Researcher: The target is a DNA-directed RNA polymerase II subunit from Ustilaginomycotina, possibly a single domain of it.

Target sequence: MDALVTNVNKMGFFAEVGPLSIFVSSHLLPIDYKFQPDANPPEFVSATDNIVKGRKVRLRIVGTRVDANEIFAIGTMKEDYLGPFD

Starting minibinder: HVEKLIKKIKKLIKKLAKANDKDAEEIFEELMESLEELVEQVGDIEVLEELYEEIQELIEEGLKEVENKEVRKYLAAAALQFKFLVREAKKRQ

Modelled complex:
């Protein structure tokens, strides 16, 4: 599932696909991603890539919640074909 | 200490439910850190299940009262991630 990163903090990042809001925990990133608190905007950085507001990322959904007119999920990037792609 | 951590988590959930957009992200970060630590500190799965139910009920109560979409996003993420953390902890027994 391809999502747009909307904000990043030390616990992970949020992304969106239409009405779906997705949270990806820092523990569900490849182990070489490190949070960069000094960055503006905040980001996670690996040897080869980064996760920052405005990037598109490929995610797998691992849990969902549906409330009234809202859909929320948690996702993972911890598989080889997942991650930033733009 | 686990008991202090539980008290802190409950306070953070209530605080997050009342937060404006400006404060909500920092409260969310502290809440998520505390939930992760709780799951790490509580080794007994039966105790963890009891805490899970209690804490999730409090998050659900917050979601019923909150109209702010950003705060609802943080509360929902906390609920989902805590569920995931408890599920993963059960797999390790």
């Amino acid at each position: 599932m391809d999502a747009l990163v909307t904000n990043v903090n030390k616990m992970g990042f949020f992304a969106e696909v239409g009405p779906l809001s997705i949270f990806v925990s820092s523990h569900l990133l490849p182990i070489d991603y490190k949070f960069q608190p000094d960055a503006n905007p905040p980001e996670f950085v690996s040897a080869t890539d980064n996760i920052v507001k405005g990037r598109k990322v490929r995610l797998r959904i691992v849990g969902t919640r549906v409330d009234a007119n809202e859909i929320f999920a948690i996702g993972t990037m911890k598989e080889d074909y997942l991650g930033p792609f733009d | 200490h686990v008991e202090k951590l539980i008290k802190k988590i409950k306070k953070l959930i209530k605080k997050l439910a009342k937060a404006n957009d400006k404060d909500a992200e920092e409260i969310f970060e502290e809440l998520m850190e505390s939930l992760e630590e709780l799951v790490e500190q509580v080794g007994d799965i039966e105790v963890l299940e009891e805490l899970y139910e209690e804490i999730q009920e409090l998050i659900e109560e917050g979601l019923k009262e909150v109209e702010n979409k950003e705060v609802r996003k943080y509360l929902a993420a906390a609920a989902l991630q805590f569920k995931f953390l408890v599920r993963e902890a059960k797999k390790r027994q």

Modeller: All structures and changes in binding here are computed predictions, with no measurement to confirm them.

Researcher: What does E25R/K73D/Y74M do to the starting binder?

Modeller: It is expected to reduce affinity. On binder helix 2, Glu25 hydrogen-bonds to target Asn7 and Asn9, while arginine trades the Asn9 bond for one to the Val8 backbone. On helix 4, Asp73 loses lysine's bond to target Asn7, and Met74 only grazes target Phe14, where tyrosine rested. Any of these could matter. The start remains the running best.

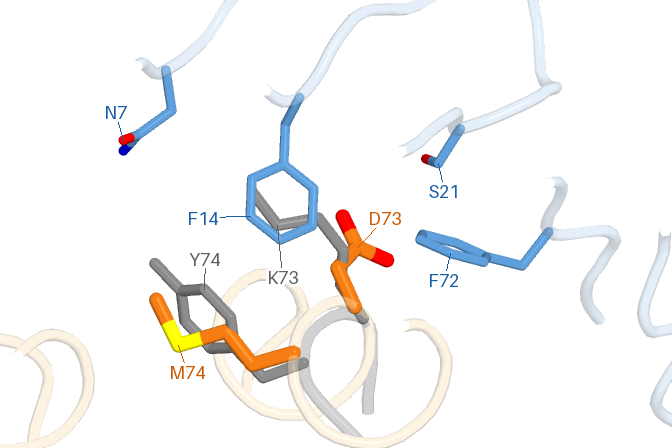
K73D and Y74M near target Asn7, Phe14 and Phe72, with old side chains gray, new ones orange and target residues blue. These views use one predicted model apiece and draw its polar contacts as dashes; some don't hold up in repeat predictions, and the text doesn't count them.

Researcher: And E33D/E60R/A76V?

Modeller: Predicted binding is weaker. Binder Asp33 keeps the salt bridge to target Lys10, and Val76 adds contact with target Arg65. On binder helix 3, however, Glu60 pairs with that same Arg65, and arginine there sets two positive charges together, the likeliest cause.

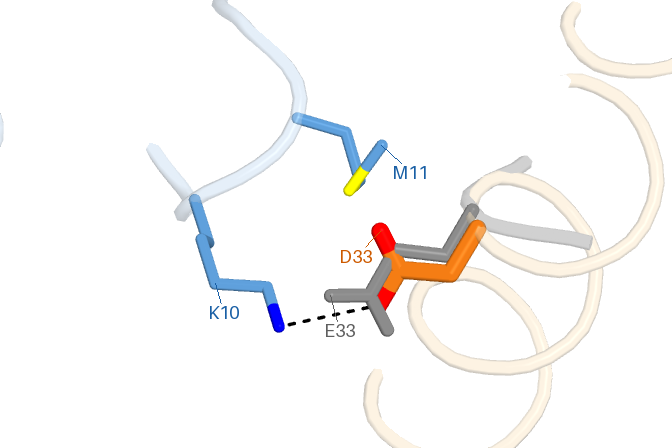
E33D beside target Lys10 and Met11.

Researcher: How does E36Y/Y52S/F84Y fare?

Modeller: It is expected to enhance affinity and becomes the running best. On helix 2, Glu36 only hydrogen-bonds to target His27, whereas tyrosine lies against target Met11 and His27 and bonds to Ser25. Binder Tyr84 keeps phenylalanine's contacts with target Leu28, Val62 and Ile74, and nearby Gln81 now meets target Ser25 and Ile74. Binder position 52 has no steady contact. The broader packing plausibly helps, though no replacement is isolated.

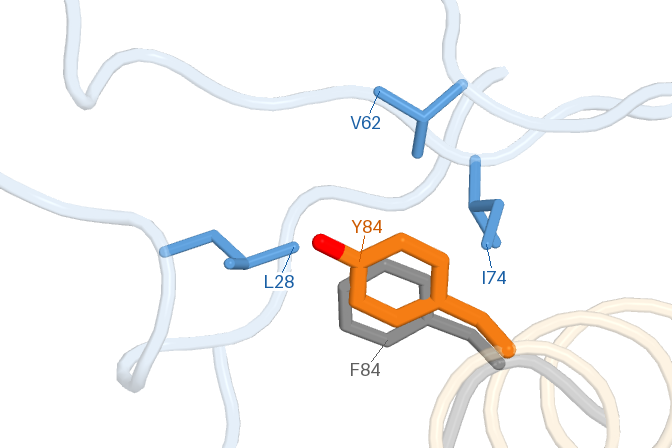
F84Y beside target Leu28, Val62 and Ile74.

Researcher: From that design, what about Y36L/Y74V/Y84M?

Modeller: This variant is inferior by the score. Binder Leu36 loses target Met11 and Ser25 and scarcely reaches His27, while Met84 lets go of target Leu28. Val74 still touches target Phe14. The rings at 36 and 84 seem to cover surface that these aliphatic side chains miss.

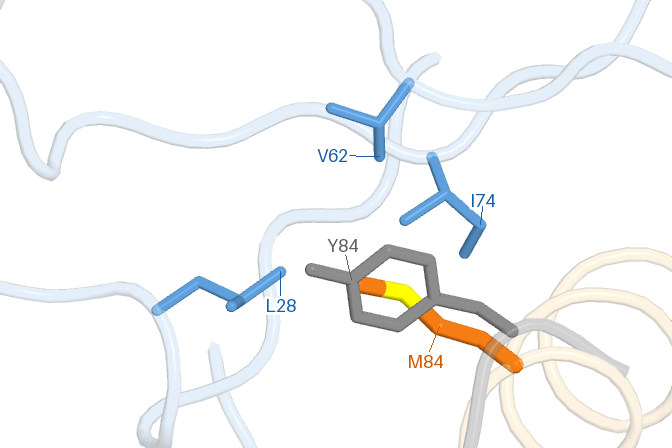
Y84M with target Leu28, Val62 and Ile74.

Researcher: What happens with E29D/E60W/L80A?

Modeller: Predicted binding is much weaker. Binder Leu80, on helix 4, nestles among target strand residues Thr64, Arg65, Phe72, Ala73 and Ile74. Alanine reaches only Ile74, probably leaving a hollow. Binder Trp60 also swaps the salt bridge to target Arg65 for packing, and Asp29 bonds to target Asn9 instead of the Lys10 backbone, so the cost may be shared.

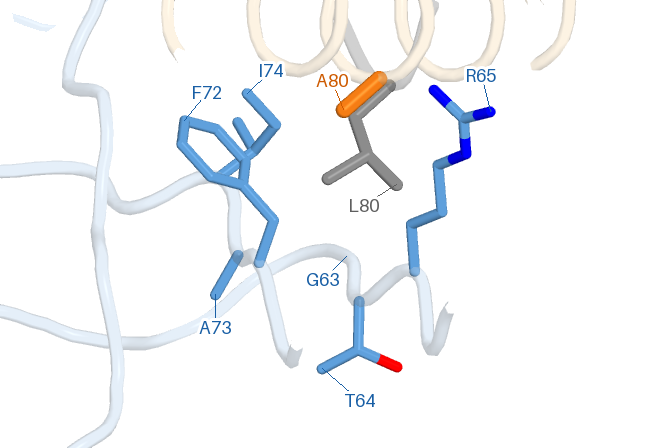
L80A among target Thr64, Arg65, Phe72 and Ile74.

Researcher: And A76S/L80Y/Q81Y?

Modeller: These are expected to reduce affinity. The new side chains hydrogen-bond to target Glu70, Arg65 and Ser25, respectively. Yet Tyr80 lacks leucine's contacts with target Thr64 and Ala73, binder Tyr36 loses target Met11 and Ser25, and binder Arg72 loses its salt bridge to target Asp67. The new bonds apparently fail to repay the disturbed fit.

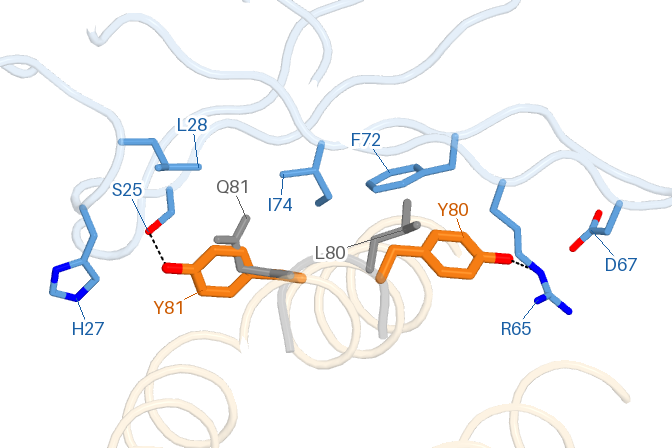
L80Y and Q81Y near target Ser25, Arg65, Phe72 and Ile74.

Researcher: What about F28R/E33Q/L80Y?

Modeller: It is far inferior by the score. No reliable bound arrangement emerges, so the new contacts are unknown. In the running best, Phe28 on helix 2 sits against target Phe14 and Phe23, a nonpolar patch that probably suits a charge poorly. Gln33 also removes the charge that pairs with target Lys10.

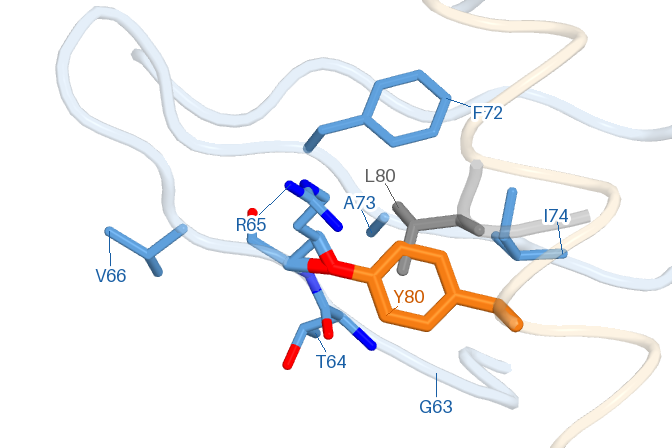
L80Y with target Thr64, Arg65, Phe72 and Ile74.

Researcher: How about F28P/E29Q/Y74H/L80Y?

Modeller: Predicted binding is far weaker, again without a dependable placement of the binder. Proline removes the ring facing target Phe14 and Phe23 and may distort helix 2, but its effect cannot be separated from the other replacements.

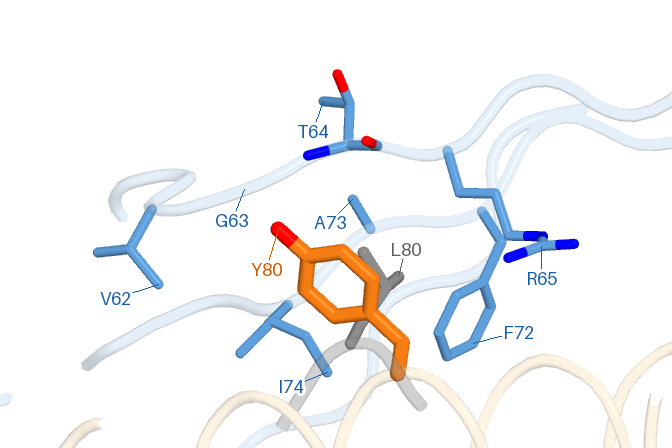
L80Y with target Val62, Arg65, Phe72 and Ile74.

Researcher: What does L63F/R72L/Y74L give?

Modeller: It is expected to reduce affinity. Binder Arg72, on helix 4, forms salt bridges with target Asp67 and Glu70, which leucine cannot make. That loss seems to outweigh binder Phe63 settling against target Arg65 and Asp67, and binder Lys69 picking up Glu70. Leu74 retains contact with target Phe14.

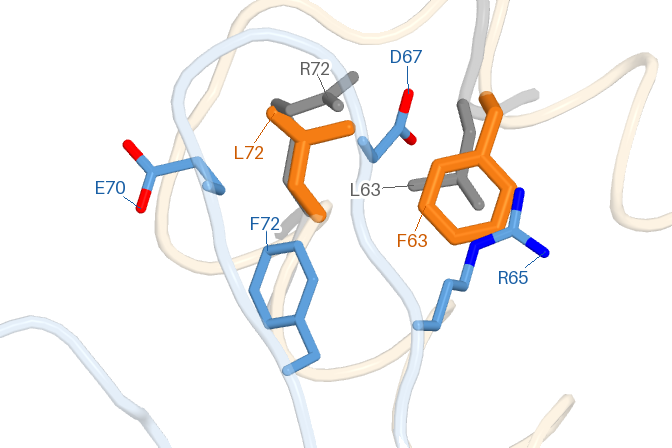
R72L and L63F near target Arg65, Asp67, Glu70 and Phe72.

Researcher: And E29I/S52A/Q81M?

Modeller: Predicted binding is about the same, so the running best stays. Binder Ile29 covers target Asn9, Lys10 and Met11 as glutamate does, without the backbone hydrogen bond, which suggests that bond is dispensable. Met81 adds contact with target Leu28, and Ala52 stays out of the interface.

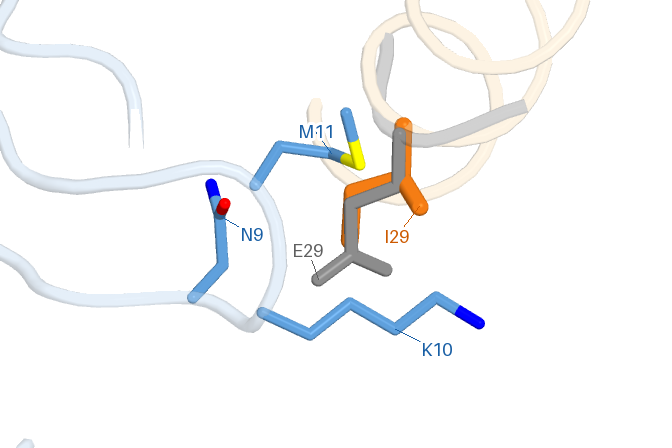
E29I beside target Asn9, Lys10 and Met11.

Researcher: How does L63I/Q81A/Y84F compare?

Modeller: It is inferior by the score. Binder Ala81 touches target Phe23 instead of Ser25 and Ile74, and Phe84 also loses target Ile74. Binder position 63 remains marginal, while Arg72 loses its bridge to target Asp67. Thinner cover of target Ile74 may contribute, but this does not isolate the hydroxyl of Tyr84.

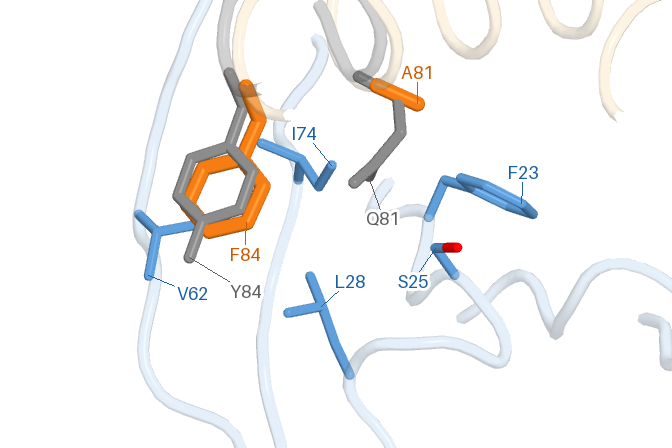
Y84F and Q81A near target Phe23, Ser25, Leu28, Val62 and Ile74.

Researcher: What about E29K/E60N/R72D/A76S?

Modeller: This is expected to reduce affinity sharply. Binder Asp72 puts a negative charge near target Glu70, where arginine made a salt bridge, and Asn60 offers target Arg65 only a hydrogen bond. Lys29 loses contact with target Lys10, while Ser76 still meets target Phe72. Spoiled charge matching is a reasonable explanation.

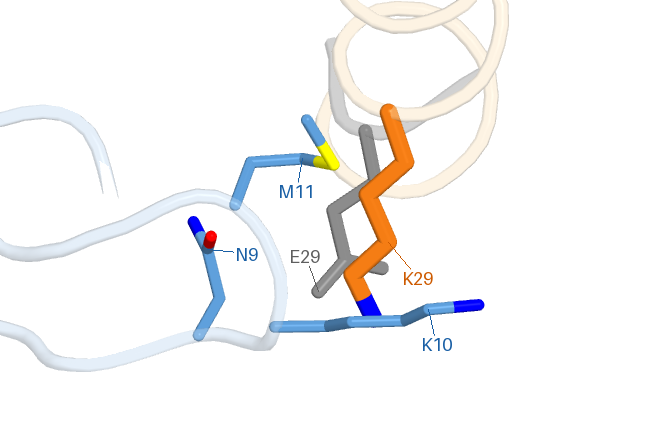
E29K beside target Asn9, Lys10 and Met11.

Researcher: And E29I/A79S/K90R/K91L?

Modeller: Predicted binding is stronger, and this variant becomes the running best. Binder Ile29 again keeps the packing against target Asn9, Lys10 and Met11 and drops the backbone bond. On helix 4, Ser79 just brushes target Arg65, and positions 90 and 91 make no lasting contact before or after. The contacts do not explain the gain, especially as E29I also appears in a neutral variant.

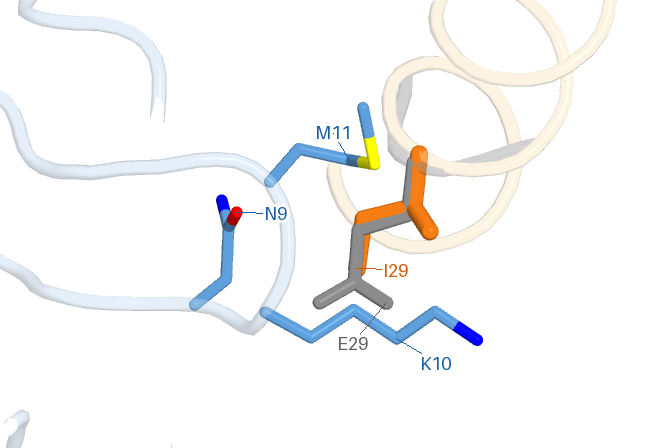
E29I with target Asn9, Lys10 and Met11.

Researcher: From that design, what does K18G/F28W/K64R do?

Modeller: It is about level by the score and is not carried forward. Binder Trp28 keeps target Phe14 and Phe23 and adds Met11, so a larger aromatic ring appears tolerated. Binder positions 18 and 64, on helices 1 and 3, have no steady target contact.

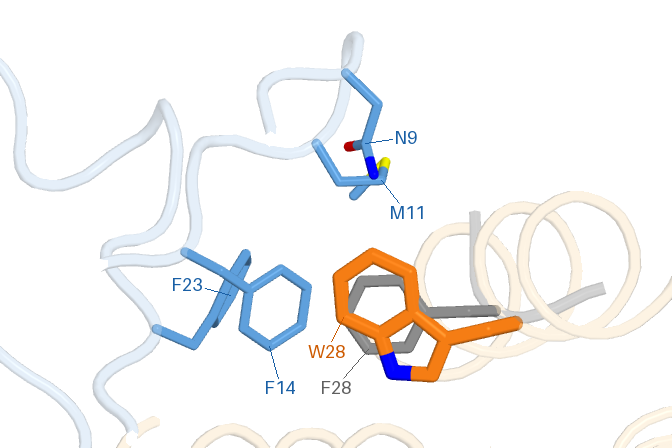
F28W near target Met11, Phe14 and Phe23.

Researcher: How about E33D/L63V/A77M/S79A?

Modeller: Predicted binding is weaker. Binder Ala77 faces target Phe14 and Phe23, and methionine extends to Ser21, Ile22 and Phe72 as well. However, binder Arg72 loses its bridge to target Asp67 and Gln81 leaves target Ile74, perhaps because the added bulk shifts helix 4. Binder Asp33 also misses target Lys10 this time, while positions 63 and 79 remain peripheral.

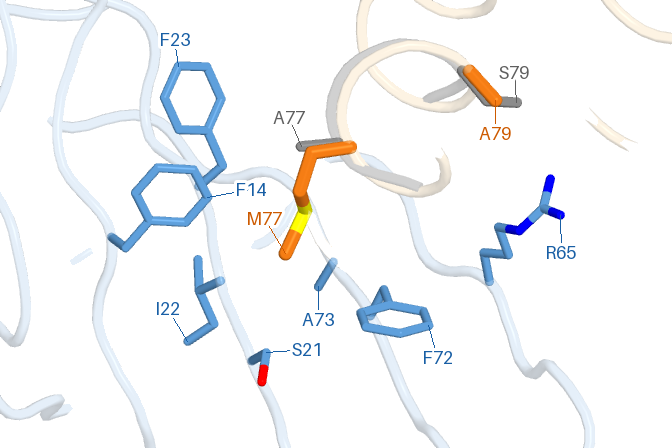
A77M and S79A near target Phe14, Phe23, Arg65 and Phe72.

Researcher: What happens with F28L/K73N/L80K/R87K?

Modeller: It is expected to reduce affinity greatly, and the modelled complex is too uncertain to read. Lys80 would bring a charge into leucine's largely nonpolar seat, and Leu28 removes an aromatic ring. Both are plausible causes, as is losing binder Lys73, which lies along target Phe14 and Phe72. Binder Arg87 only skims target Val62 to begin with.

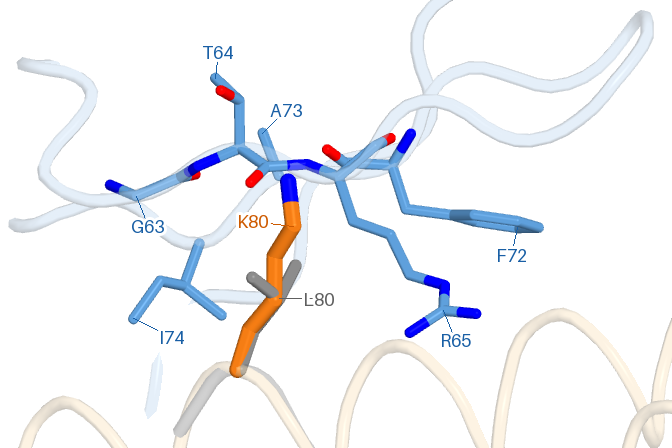
L80K, with the variant laid onto the earlier design's pose, near target Thr64, Arg65, Phe72 and Ile74.

Researcher: And F28L/R72K/L80A?

Modeller: By the score, it is far inferior. Binder Leu28 touches target Met11 instead of Phe14 and Phe23, and Ala80 keeps only target Ile74. Lys72, although still positive, holds neither of arginine's salt bridges. Binder Glu25 also parts from target Asn7 and Asn9. Several anchors go together, so none takes the blame alone.

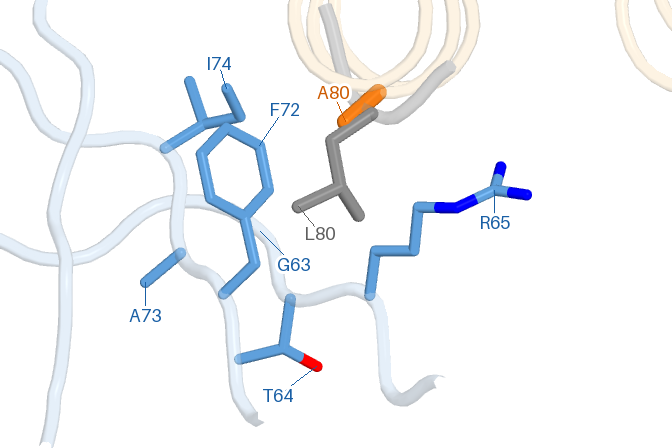
L80A among target Thr64, Arg65, Phe72, Ala73 and Ile74.

Researcher: What does Y36L/E60N/R87N give?

Modeller: Weaker predicted binding. Binder Leu36 loses tyrosine's hold on target Met11, Ser25 and His27, Asn60 turns the salt bridge with target Arg65 into a hydrogen bond, and Asn87 gives up a faint touch on target Val62. The first two echo earlier losses and seem the likelier causes.

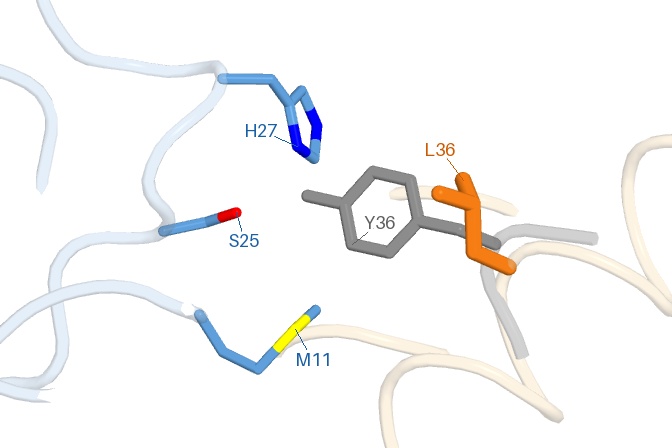
Y36L near target Met11, Ser25 and His27.

Researcher: How does E25Q/E33L/Y36K fare?

Modeller: It is expected to reduce affinity. Binder Gln25 keeps the hydrogen bond to target Asn7 but loses the one to Asn9. Leu33 still touches target Met11 but cannot pair with Lys10, and Lys36 makes no stable contact. Helix 2 thus seems to loosen at all three places.

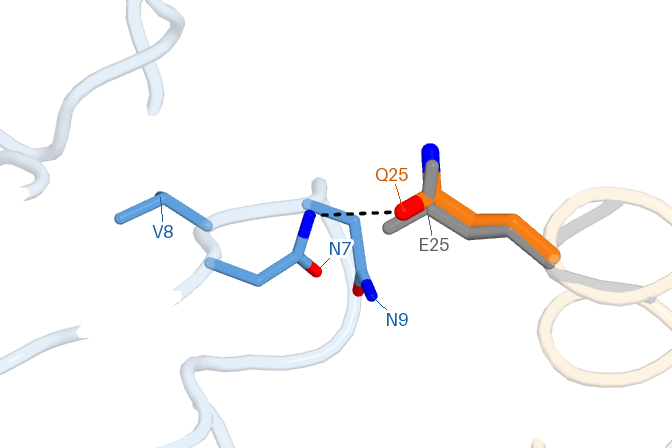
E25Q beside target Asn7, Val8 and Asn9.

Researcher: Which design is best overall?

Modeller: The one carrying E36Y/Y52S/F84Y and E29I/A79S/K90R/K91L. Its predicted binding is stronger than the start's, and its interface is modelled with confidence.

Final sequence: HVEKLIKKIKKLIKKLAKANDKDAEEIFIELMESLYELVEQVGDIEVLEELSEEIQELIEEGLKEVENKEVRKYLAAASLQFKYLVREARLRQ

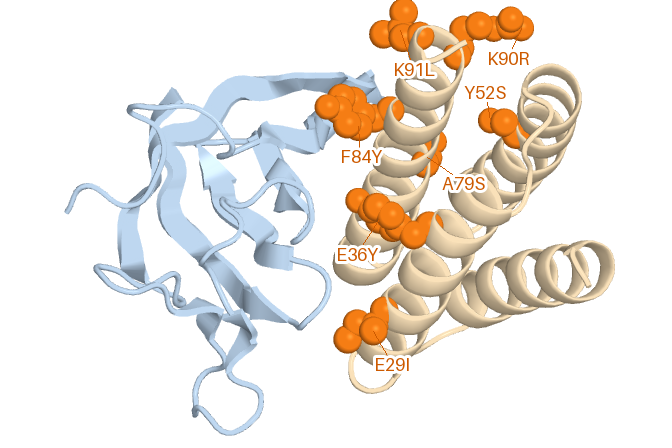
The final complex, with the target pale blue, the binder pale orange and side chains that differ from the start as orange spheres.

Researcher: What does this target want from a binder?

Modeller: The predictions favor a nonpolar center on binder helices 2 and 4: phenylalanine or tryptophan at 28 against target Phe14 and Phe23, a small alanine at 77, and leucine at 80 among target Thr64, Phe72 and Ile74. Beside it, they favor Tyr36 across target Met11, Ser25 and His27, glutamine or methionine at 81, and Tyr84 against target Leu28, Val62 and Ile74.

Around that center, they favor matched polar partners: binder Glu25 with target Asn7 and Asn9, Glu33 with target Lys10, Glu60 with target Arg65, and Arg72 with target Asp67 and Glu70.

They disfavor variants that remove the rings at binder positions 28 or 36, shrink, enlarge or charge Leu80, or neutralize or reverse the charges at 60 and 72, even when new contacts form elsewhere. Because the replacements come in groups, each preference remains an inference.